# Substitutions in a minibinder against a Faecalibaculum A/B barrel protein

The target was the stress-response A/B barrel domain-containing protein from Faecalibaculum.

Target sequence: MTHIVFFELKDPTPENREALVKILQKLNTEDVPMAQSFECGADILGSDRSLDAALVVKLPADQLEAYANDPYHCRIKTEMAPLLQRSMTVDFD

Starting binder sequence: RTREEWIEIFRELGEGNPAELWMDFQAAAEEDPEELLAIVEAYYEYLKNNADPEEAADAIEMMEILMGYIEAVMENGGKDPVPNA

A model of the two together, with the target as the first chain:
């Protein structure tokens, strides 16, 4: 399945976009073994409809709870929290 | 949980320990963020004032991460701002 997260920063400066992406880039399949792949990036369009960044995760559908509770993933979530206004998700097969 | 029990949990979180400790920390931050923040801040100040900076660098960074998270919960109406990453 595909798990997509969209991020909105509290203060969307170039520095804070870079800080968020650097944290997201710590996610990897060696430290988060149920994840098949990670892809992330900051928005490049910058329109009134644009969010600040996204994360795309590929994983088995029966591993979503294990992913949500993975210690390394939870640490990375904790690190990014101070930068964020909110996040939203879309999940599909 | 006592102050001493929390300090042990903070050390274990820095060492990549089980998800239940992260869940316990996050639940405590949502339940009583001011009390939990006070404990983290006290341990942070203890490390900065009493530990060898090179030996405690990782623990100090972890406390900064935990304080930042608790403050983010307080600013987000008592809710985790990153529940689904």
């Amino acid at each position: 399945m595909t798990h997509i997260v969209f991020f909105e920063l509290k203060d969307p400066t170039p520095e804070n976009r870079e800080a968020l992406v650097k944290i997201l880039q710590k996610l990897n399949t060696e430290d988060v073994p149920m994840a098949q792949s990670f892809e992330c990036g900051a928005d490049i369009l910058g329109s009134d409809r644009s969010l600040d960044a996204a994360l795309v995760v590929k994983l088995p559908a029966d591993q979503l709870e294990a992913y949500a509770n993975d210690p390394y993933h939870c640490r990375i979530k904790t690190e990014m929290a101070p930068l964020l206004q909110r996040s939203m998700t879309v999940d599909f097969d | 949980r006592t102050r001493e029990e929390w300090i042990e949990i903070f050390r274990e979180l820095g060492e990549g320990n089980p998800a239940e400790l992260w869940m316990d920390f996050q639940a405590a931050a949502e339940e009583d963020p001011e009390e939990l923040l006070a404990i983290v801040e006290a341990y942070y100040e203890y490390l900065k004032n009493n530990a060898d900076p090179e030996e405690a660098a990782d623990a100090i960074e972890m406390m900064e991460i935990l304080m930042g998270y608790i403050e983010a919960v307080m600013e987000n109406g008592g809710k985790d701002p990153v529940p689904n990453a």

Nothing here rests on a binding measurement; every structure and outcome was computed.

Mutant 1. The starting design served as the template, the best design so far, and had no reliably modelled position on the target. G68A added a methyl group in the binder's fourth helix. Set against the template, the mutant was indistinguishable in predicted binding. Alanine usually suits a helix better than glycine, but the binder's placement remained uncertain, and the substitution was dropped.

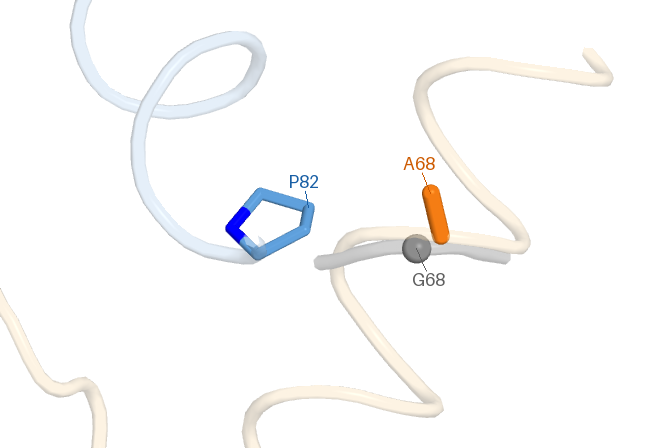
Binder substitution G68A beside target P82, with the old side chain in gray, the new one in orange and target residues in blue. Each close-up shows one of several predicted models, with close polar atoms joined by dashes; only those that persist from model to model count as bonds in the text.

Mutant 2. P81H and A85F put aromatic rings into the binder's C-terminal loop, where neither original residue had an assignable partner. Together they were predicted to make it bind less tightly than the template. Still no convincing arrangement emerged, so contacts could not explain the decline. Neither was kept.

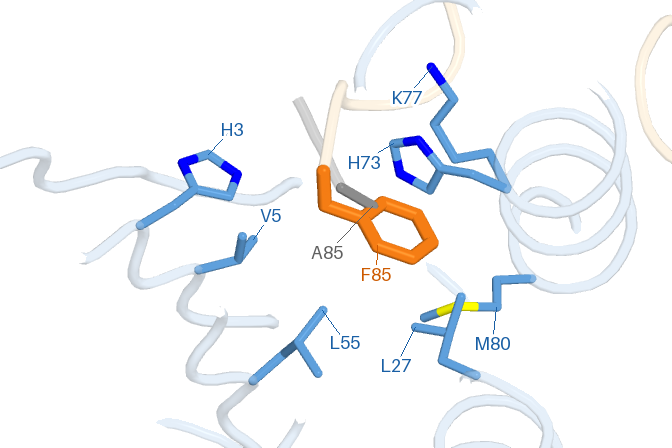
Binder substitution A85F among target H3, V5, L27, L55, H73, K77 and M80.

Mutant 3. G68D placed a negative charge in the fourth helix of the still unplaced binder. Introducing it left predicted binding about unchanged. Like alanine, aspartate failed to settle the binder on the target, and G68 stayed.

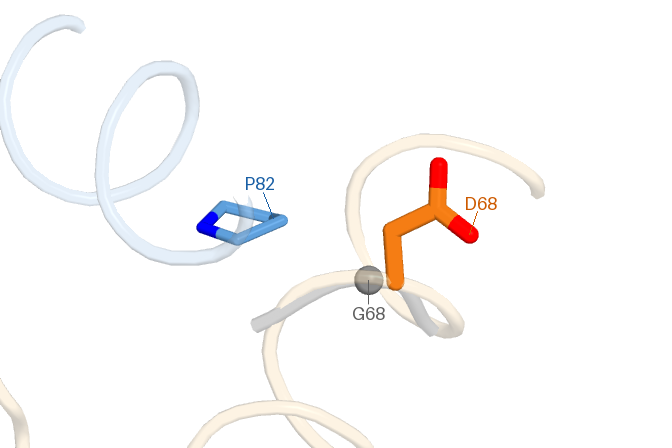
Binder substitution G68D beside target P82.

Mutant 4. A19D added a carboxylate to the binder loop preceding the second helix, where alanine had no established contacts. Following this substitution, the binder was expected to bind about as tightly as the template. Its placement was again unresolved, and the template stood.

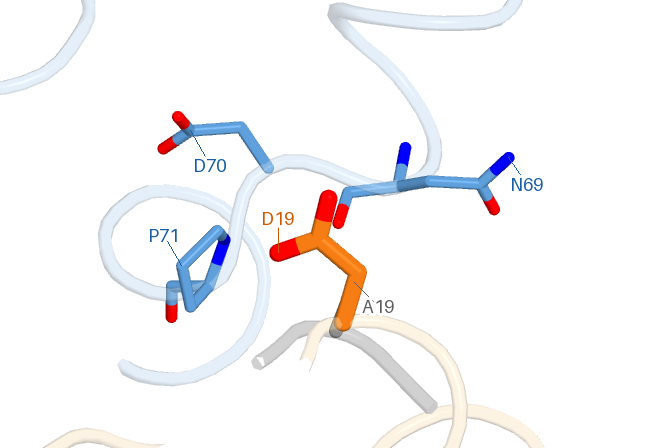
Binder substitution A19D near target N69, D70 and P71.

Mutant 5. P18Y and P81I replaced prolines in two binder loops, neither with a defined partner. After these substitutions, predicted affinity was higher. The binder now took up a credible position, with Y18 grazing target P71 and I81 resting against target A81. Larger side chains or a less constrained backbone may have helped, though the two contributions could not be separated. This mutant became the template.

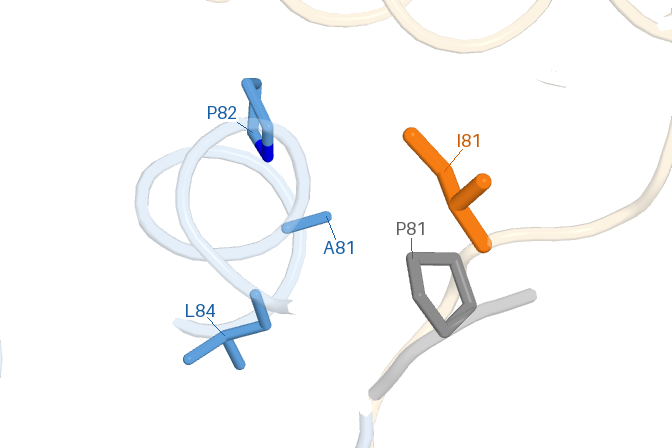
Binder substitution P81I near target A81, P82 and L84.

Mutant 6. Q26Y changed a glutamine in the binder's second helix that hydrogen-bonded to target T78. Compared with the template, its predicted binding was far superior. Y26 kept a bond to T78, lay against that residue and also bonded to the backbone of target C74. Elsewhere, binder W22 gained packing and a hydrogen bond at target P71, and binder N84 bonded to the backbone of target S87. Tyrosine probably suited this target helix because it offered a broad, rigid surface while retaining a polar tip. Q26Y was carried forward.

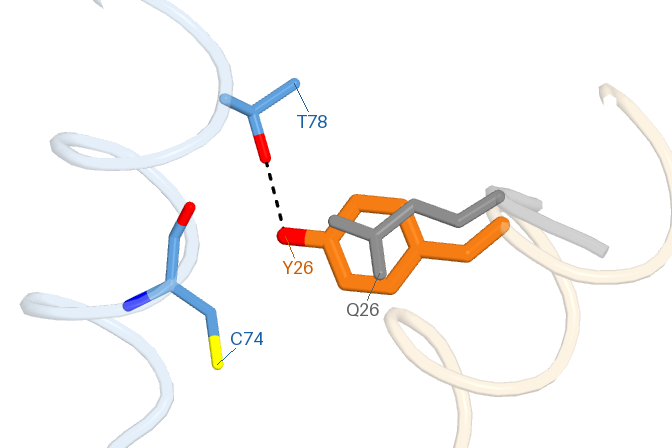
Binder substitution Q26Y beside target C74 and T78.

Mutant 7. R1Y replaced the binder's first residue, which made no lasting contact with the target. Taken alone, it was predicted to loosen binding. Tyrosine found no steady partner either, so the interface offered no explanation. R1 was retained.

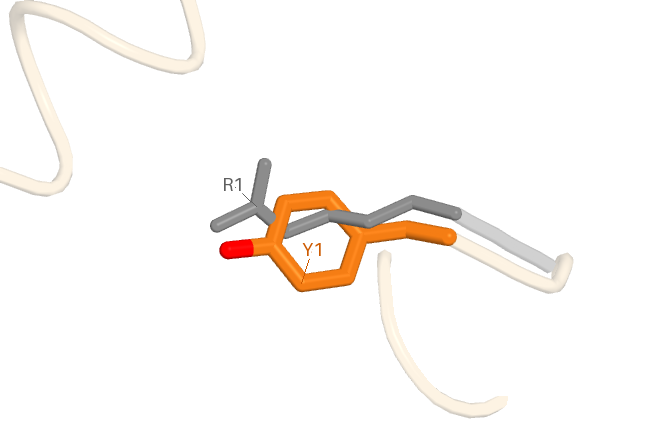
Binder substitution R1Y, with no target residue close enough to show.

Mutant 8. A28K altered a residue of the binder's second helix with no regular target contact, while P83A altered a loop proline nestled against target K77, M80, A81 and L84. Introducing the pair lowered predicted binding. Neither new residue engaged the target. Binder N84 also lost its bond to the target S87 backbone and its packing on T89, and binder A85 lost its bond to target H3. The proline may have both filled this nonpolar patch and held its neighbors in place, although A28K could have contributed. Both were discarded.

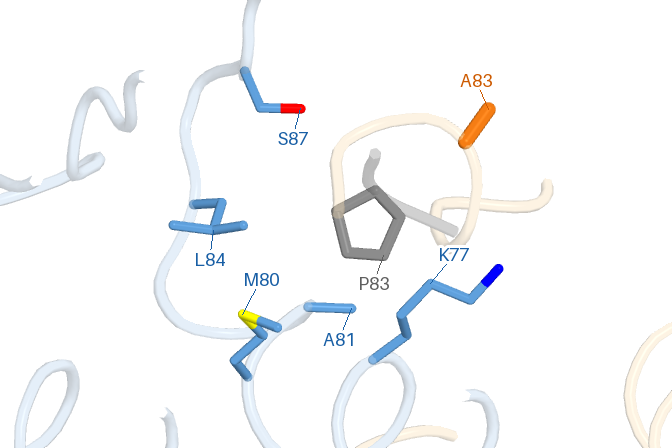
Binder substitution P83A among target K77, M80, A81, L84 and S87.

Mutant 9. Y18V and F25H changed two binder aromatics: Y18 brushed target P71, and F25, in the second helix, brushed target T78. Following these substitutions, the binder was expected to bind far less tightly. V18 still grazed P71, but H25 had no steady contact. Binder N84 lost its bond to the target S87 backbone, while binder D58 gained a salt bridge to target R75. These modest changes hardly explained so large a drop; perhaps F25 supported the binder's own fold. The template was unchanged.

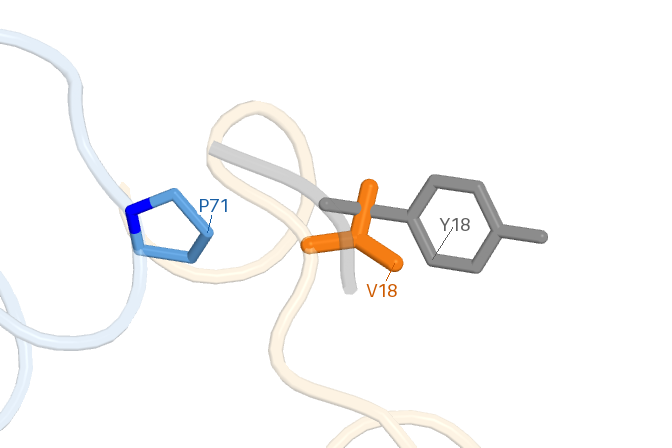
Binder substitution Y18V beside target P71.

Mutant 10. A19G removed a binder methyl group at a position that leaned on target N69, and I60L reshaped a fourth-helix residue with no steady target partner. Afterward, predicted affinity was about the same. G19 only skimmed target N69 and P71, L60 remained unengaged, and binder A85 lost a backbone hydrogen bond to target H73. The lost interactions seemed to matter little. Neither substitution was adopted.

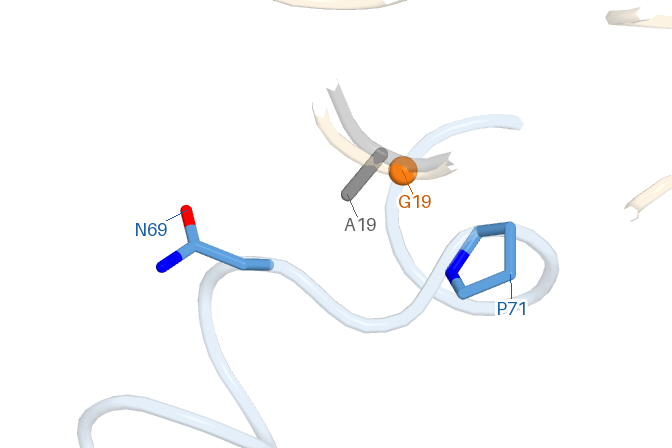
Binder substitution A19G near target N69 and P71.

Mutant 11. A19S added a hydroxyl where the binder rested on target N69, and G68A added a methyl where it lightly met target P82. Against the template, predicted binding proved superior. S19 merely grazed target P71, and A68 grazed P82, but binder Y18 now lay against target P71, Y72 and R75. Binder E61 lost its salt bridge to R75, binder M62 lost its packing there, and binder A85 lost its bond to target H73. Better seating of Y18 plausibly outweighed these losses. G68A had been neutral alone, but in an unplaced binder, so neither substitution could take sole credit. Both entered the template.

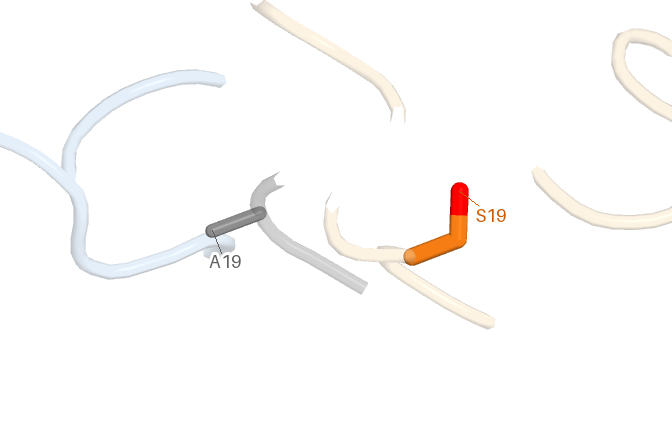
Binder substitution A19S, with the old binder laid onto the new pose and no target residue close enough to show.

Mutant 12. Y18P and S19A restored the binder's original loop residues, replacing the tyrosine that covered target P71, Y72 and R75 and the serine that grazed P71. Taken together, they were predicted to weaken binding. P18 made no lasting contact, A19 returned to target N69, and binder E61 and M62 regained target R75. Those recovered interactions apparently could not replace the aromatic packing. The template kept Y18 and S19.

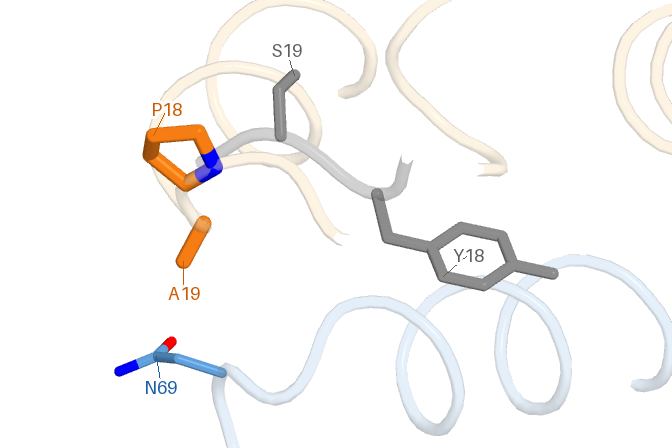
Binder substitutions Y18P and S19A near target N69, with the old binder laid onto the new pose.

Mutant 13. A57K and I60L changed two residues in the binder's fourth helix, neither in steady contact with the target. Introducing them left predicted binding essentially intact. The new side chains were equally unengaged, which probably explained the tolerance. They were not carried forward.

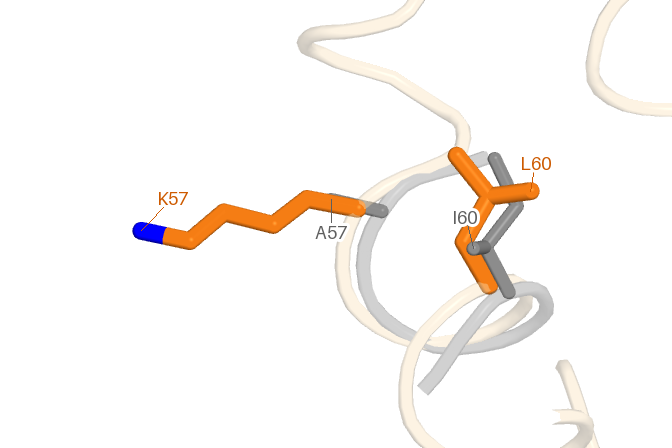
Binder substitutions A57K and I60L, with no target residue close enough to show.

Mutant 14. F25Q replaced the binder ring that brushed target T78, and P83M replaced the proline seated against target K77, M80, A81 and L84. Following these changes, the binder was expected to bind much less tightly. Q25 had no steady partner, and M83 reached only L84. Binder N84 again lost its bond to the target S87 backbone, although binder M62 gained packing on target R75. Methionine, like alanine, failed to reproduce proline's contacts, suggesting that ring shape mattered beyond hydrophobicity. Losing F25 may have added to the cost, and both substitutions were rejected.

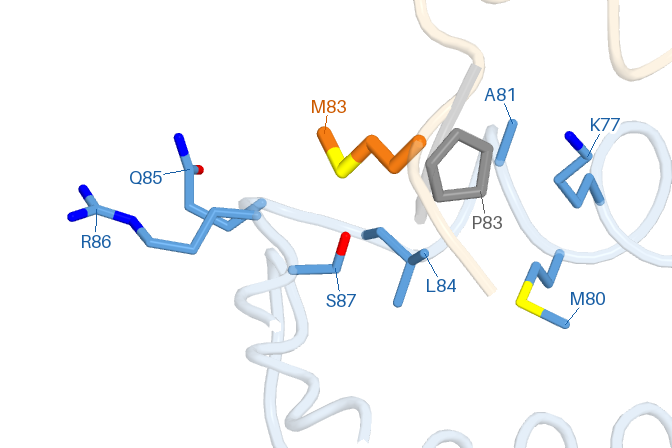
Binder substitution P83M among target K77, M80, A81 and L84 through S87.

Mutant 15. Y18I and F25M put nonaromatic hydrophobic side chains where binder Y18 lay on target P71, Y72 and R75 and binder F25 skimmed target T78. Afterward, predicted affinity was far lower. I18 only grazed P71, while M25 kept the light touch on T78. Binder S19 gained target N69, and binder E61 and M62 regained R75. Lost tyrosine packing was one likely cause, but the drop exceeded that of mutant 12, hinting that the F25 ring mattered too. The template stood.

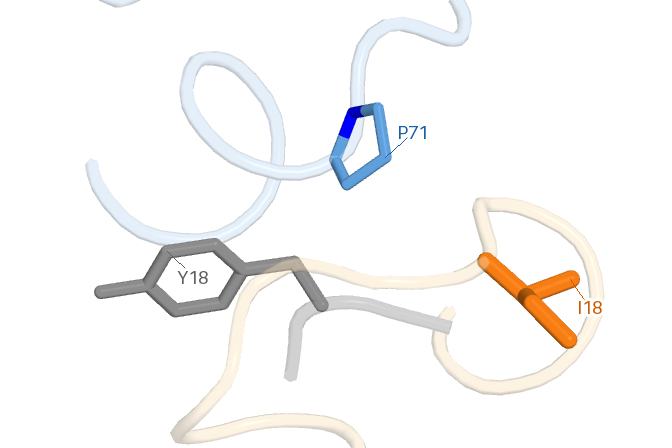
Binder substitution Y18I beside target P71, with the old binder laid onto the new pose.

Mutant 16. Y26M replaced the binder tyrosine bonded to target T78 and the C74 backbone, while I81P replaced the isoleucine resting on target A81. Set beside the template, the mutant was far inferior in predicted binding. M26 lay against target C74 and K77 without either hydrogen bond. Binder W22 lost its bond to target P71, and binder P83 lost target K77. There were gains as well: binder P81 kept A81 and formed backbone bonds with target S87, binder Y18 bonded to target R75, and binder E61 no longer sat near the like charge of target E79. Losing the hydrogen bonds of the second helix probably outweighed these, though the substitutions were not isolated. Neither was kept.

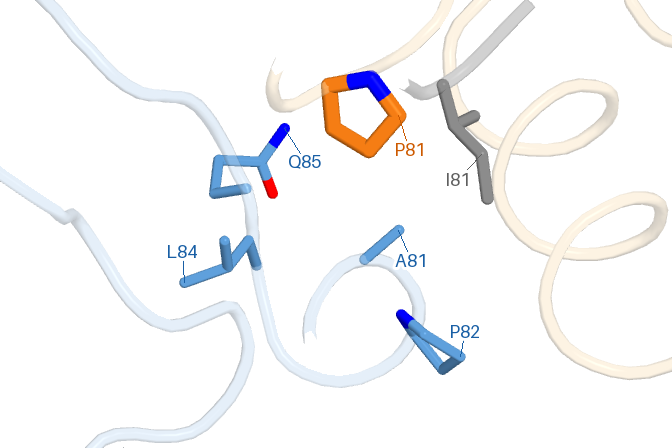
Binder substitution I81P near target A81, P82, L84 and Q85.

The best design overall was mutant 11, carrying P18Y, A19S, Q26Y, G68A and P81I. It had a confidently modelled interface and was predicted to bind far better than the start.

Final binder sequence: RTREEWIEIFRELGEGNYSELWMDFYAAAEEDPEELLAIVEAYYEYLKNNADPEEAADAIEMMEILMAYIEAVMENGGKDIVPNA

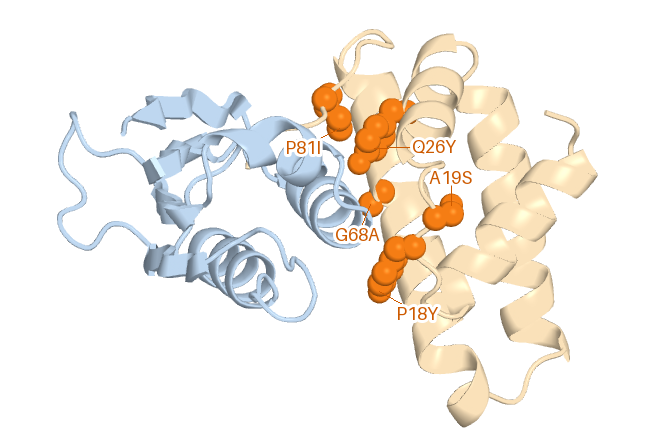
The final complex, with the target in pale blue, the binder in pale orange and side chains that differ from the start as orange spheres.

The predictions favored a binder that laid aromatic side chains along the target helix from P71 to T78. The clearest case was tyrosine at binder position 26, bonding to target C74 and T78. Beside it, binder W22 covered target P71, C74, R75 and T78, and binder Y18 covered P71, Y72 and R75. Binder I65, Y69 and A72, never varied, extended the packing toward target P82. In the binder's tail, the favored arrangement had a nonpolar residue at 81 and a compact proline at 83, with N84 and A85 hydrogen-bonding to the target strands at S87 and H3.

The predictions disfavored mutants that removed the binder's rings at 18, 25, 26 or 83, even for other hydrophobic side chains, although all these removals came in paired substitutions. F25 appeared worth preserving despite its slight contact, whereas binder positions 57 and 60 tolerated the changes tried. Salt bridges to target R75 never rescued a mutant that had lost a ring, so the trade to avoid was giving up fitted ring packing and its hydrogen bonds for charge pairing.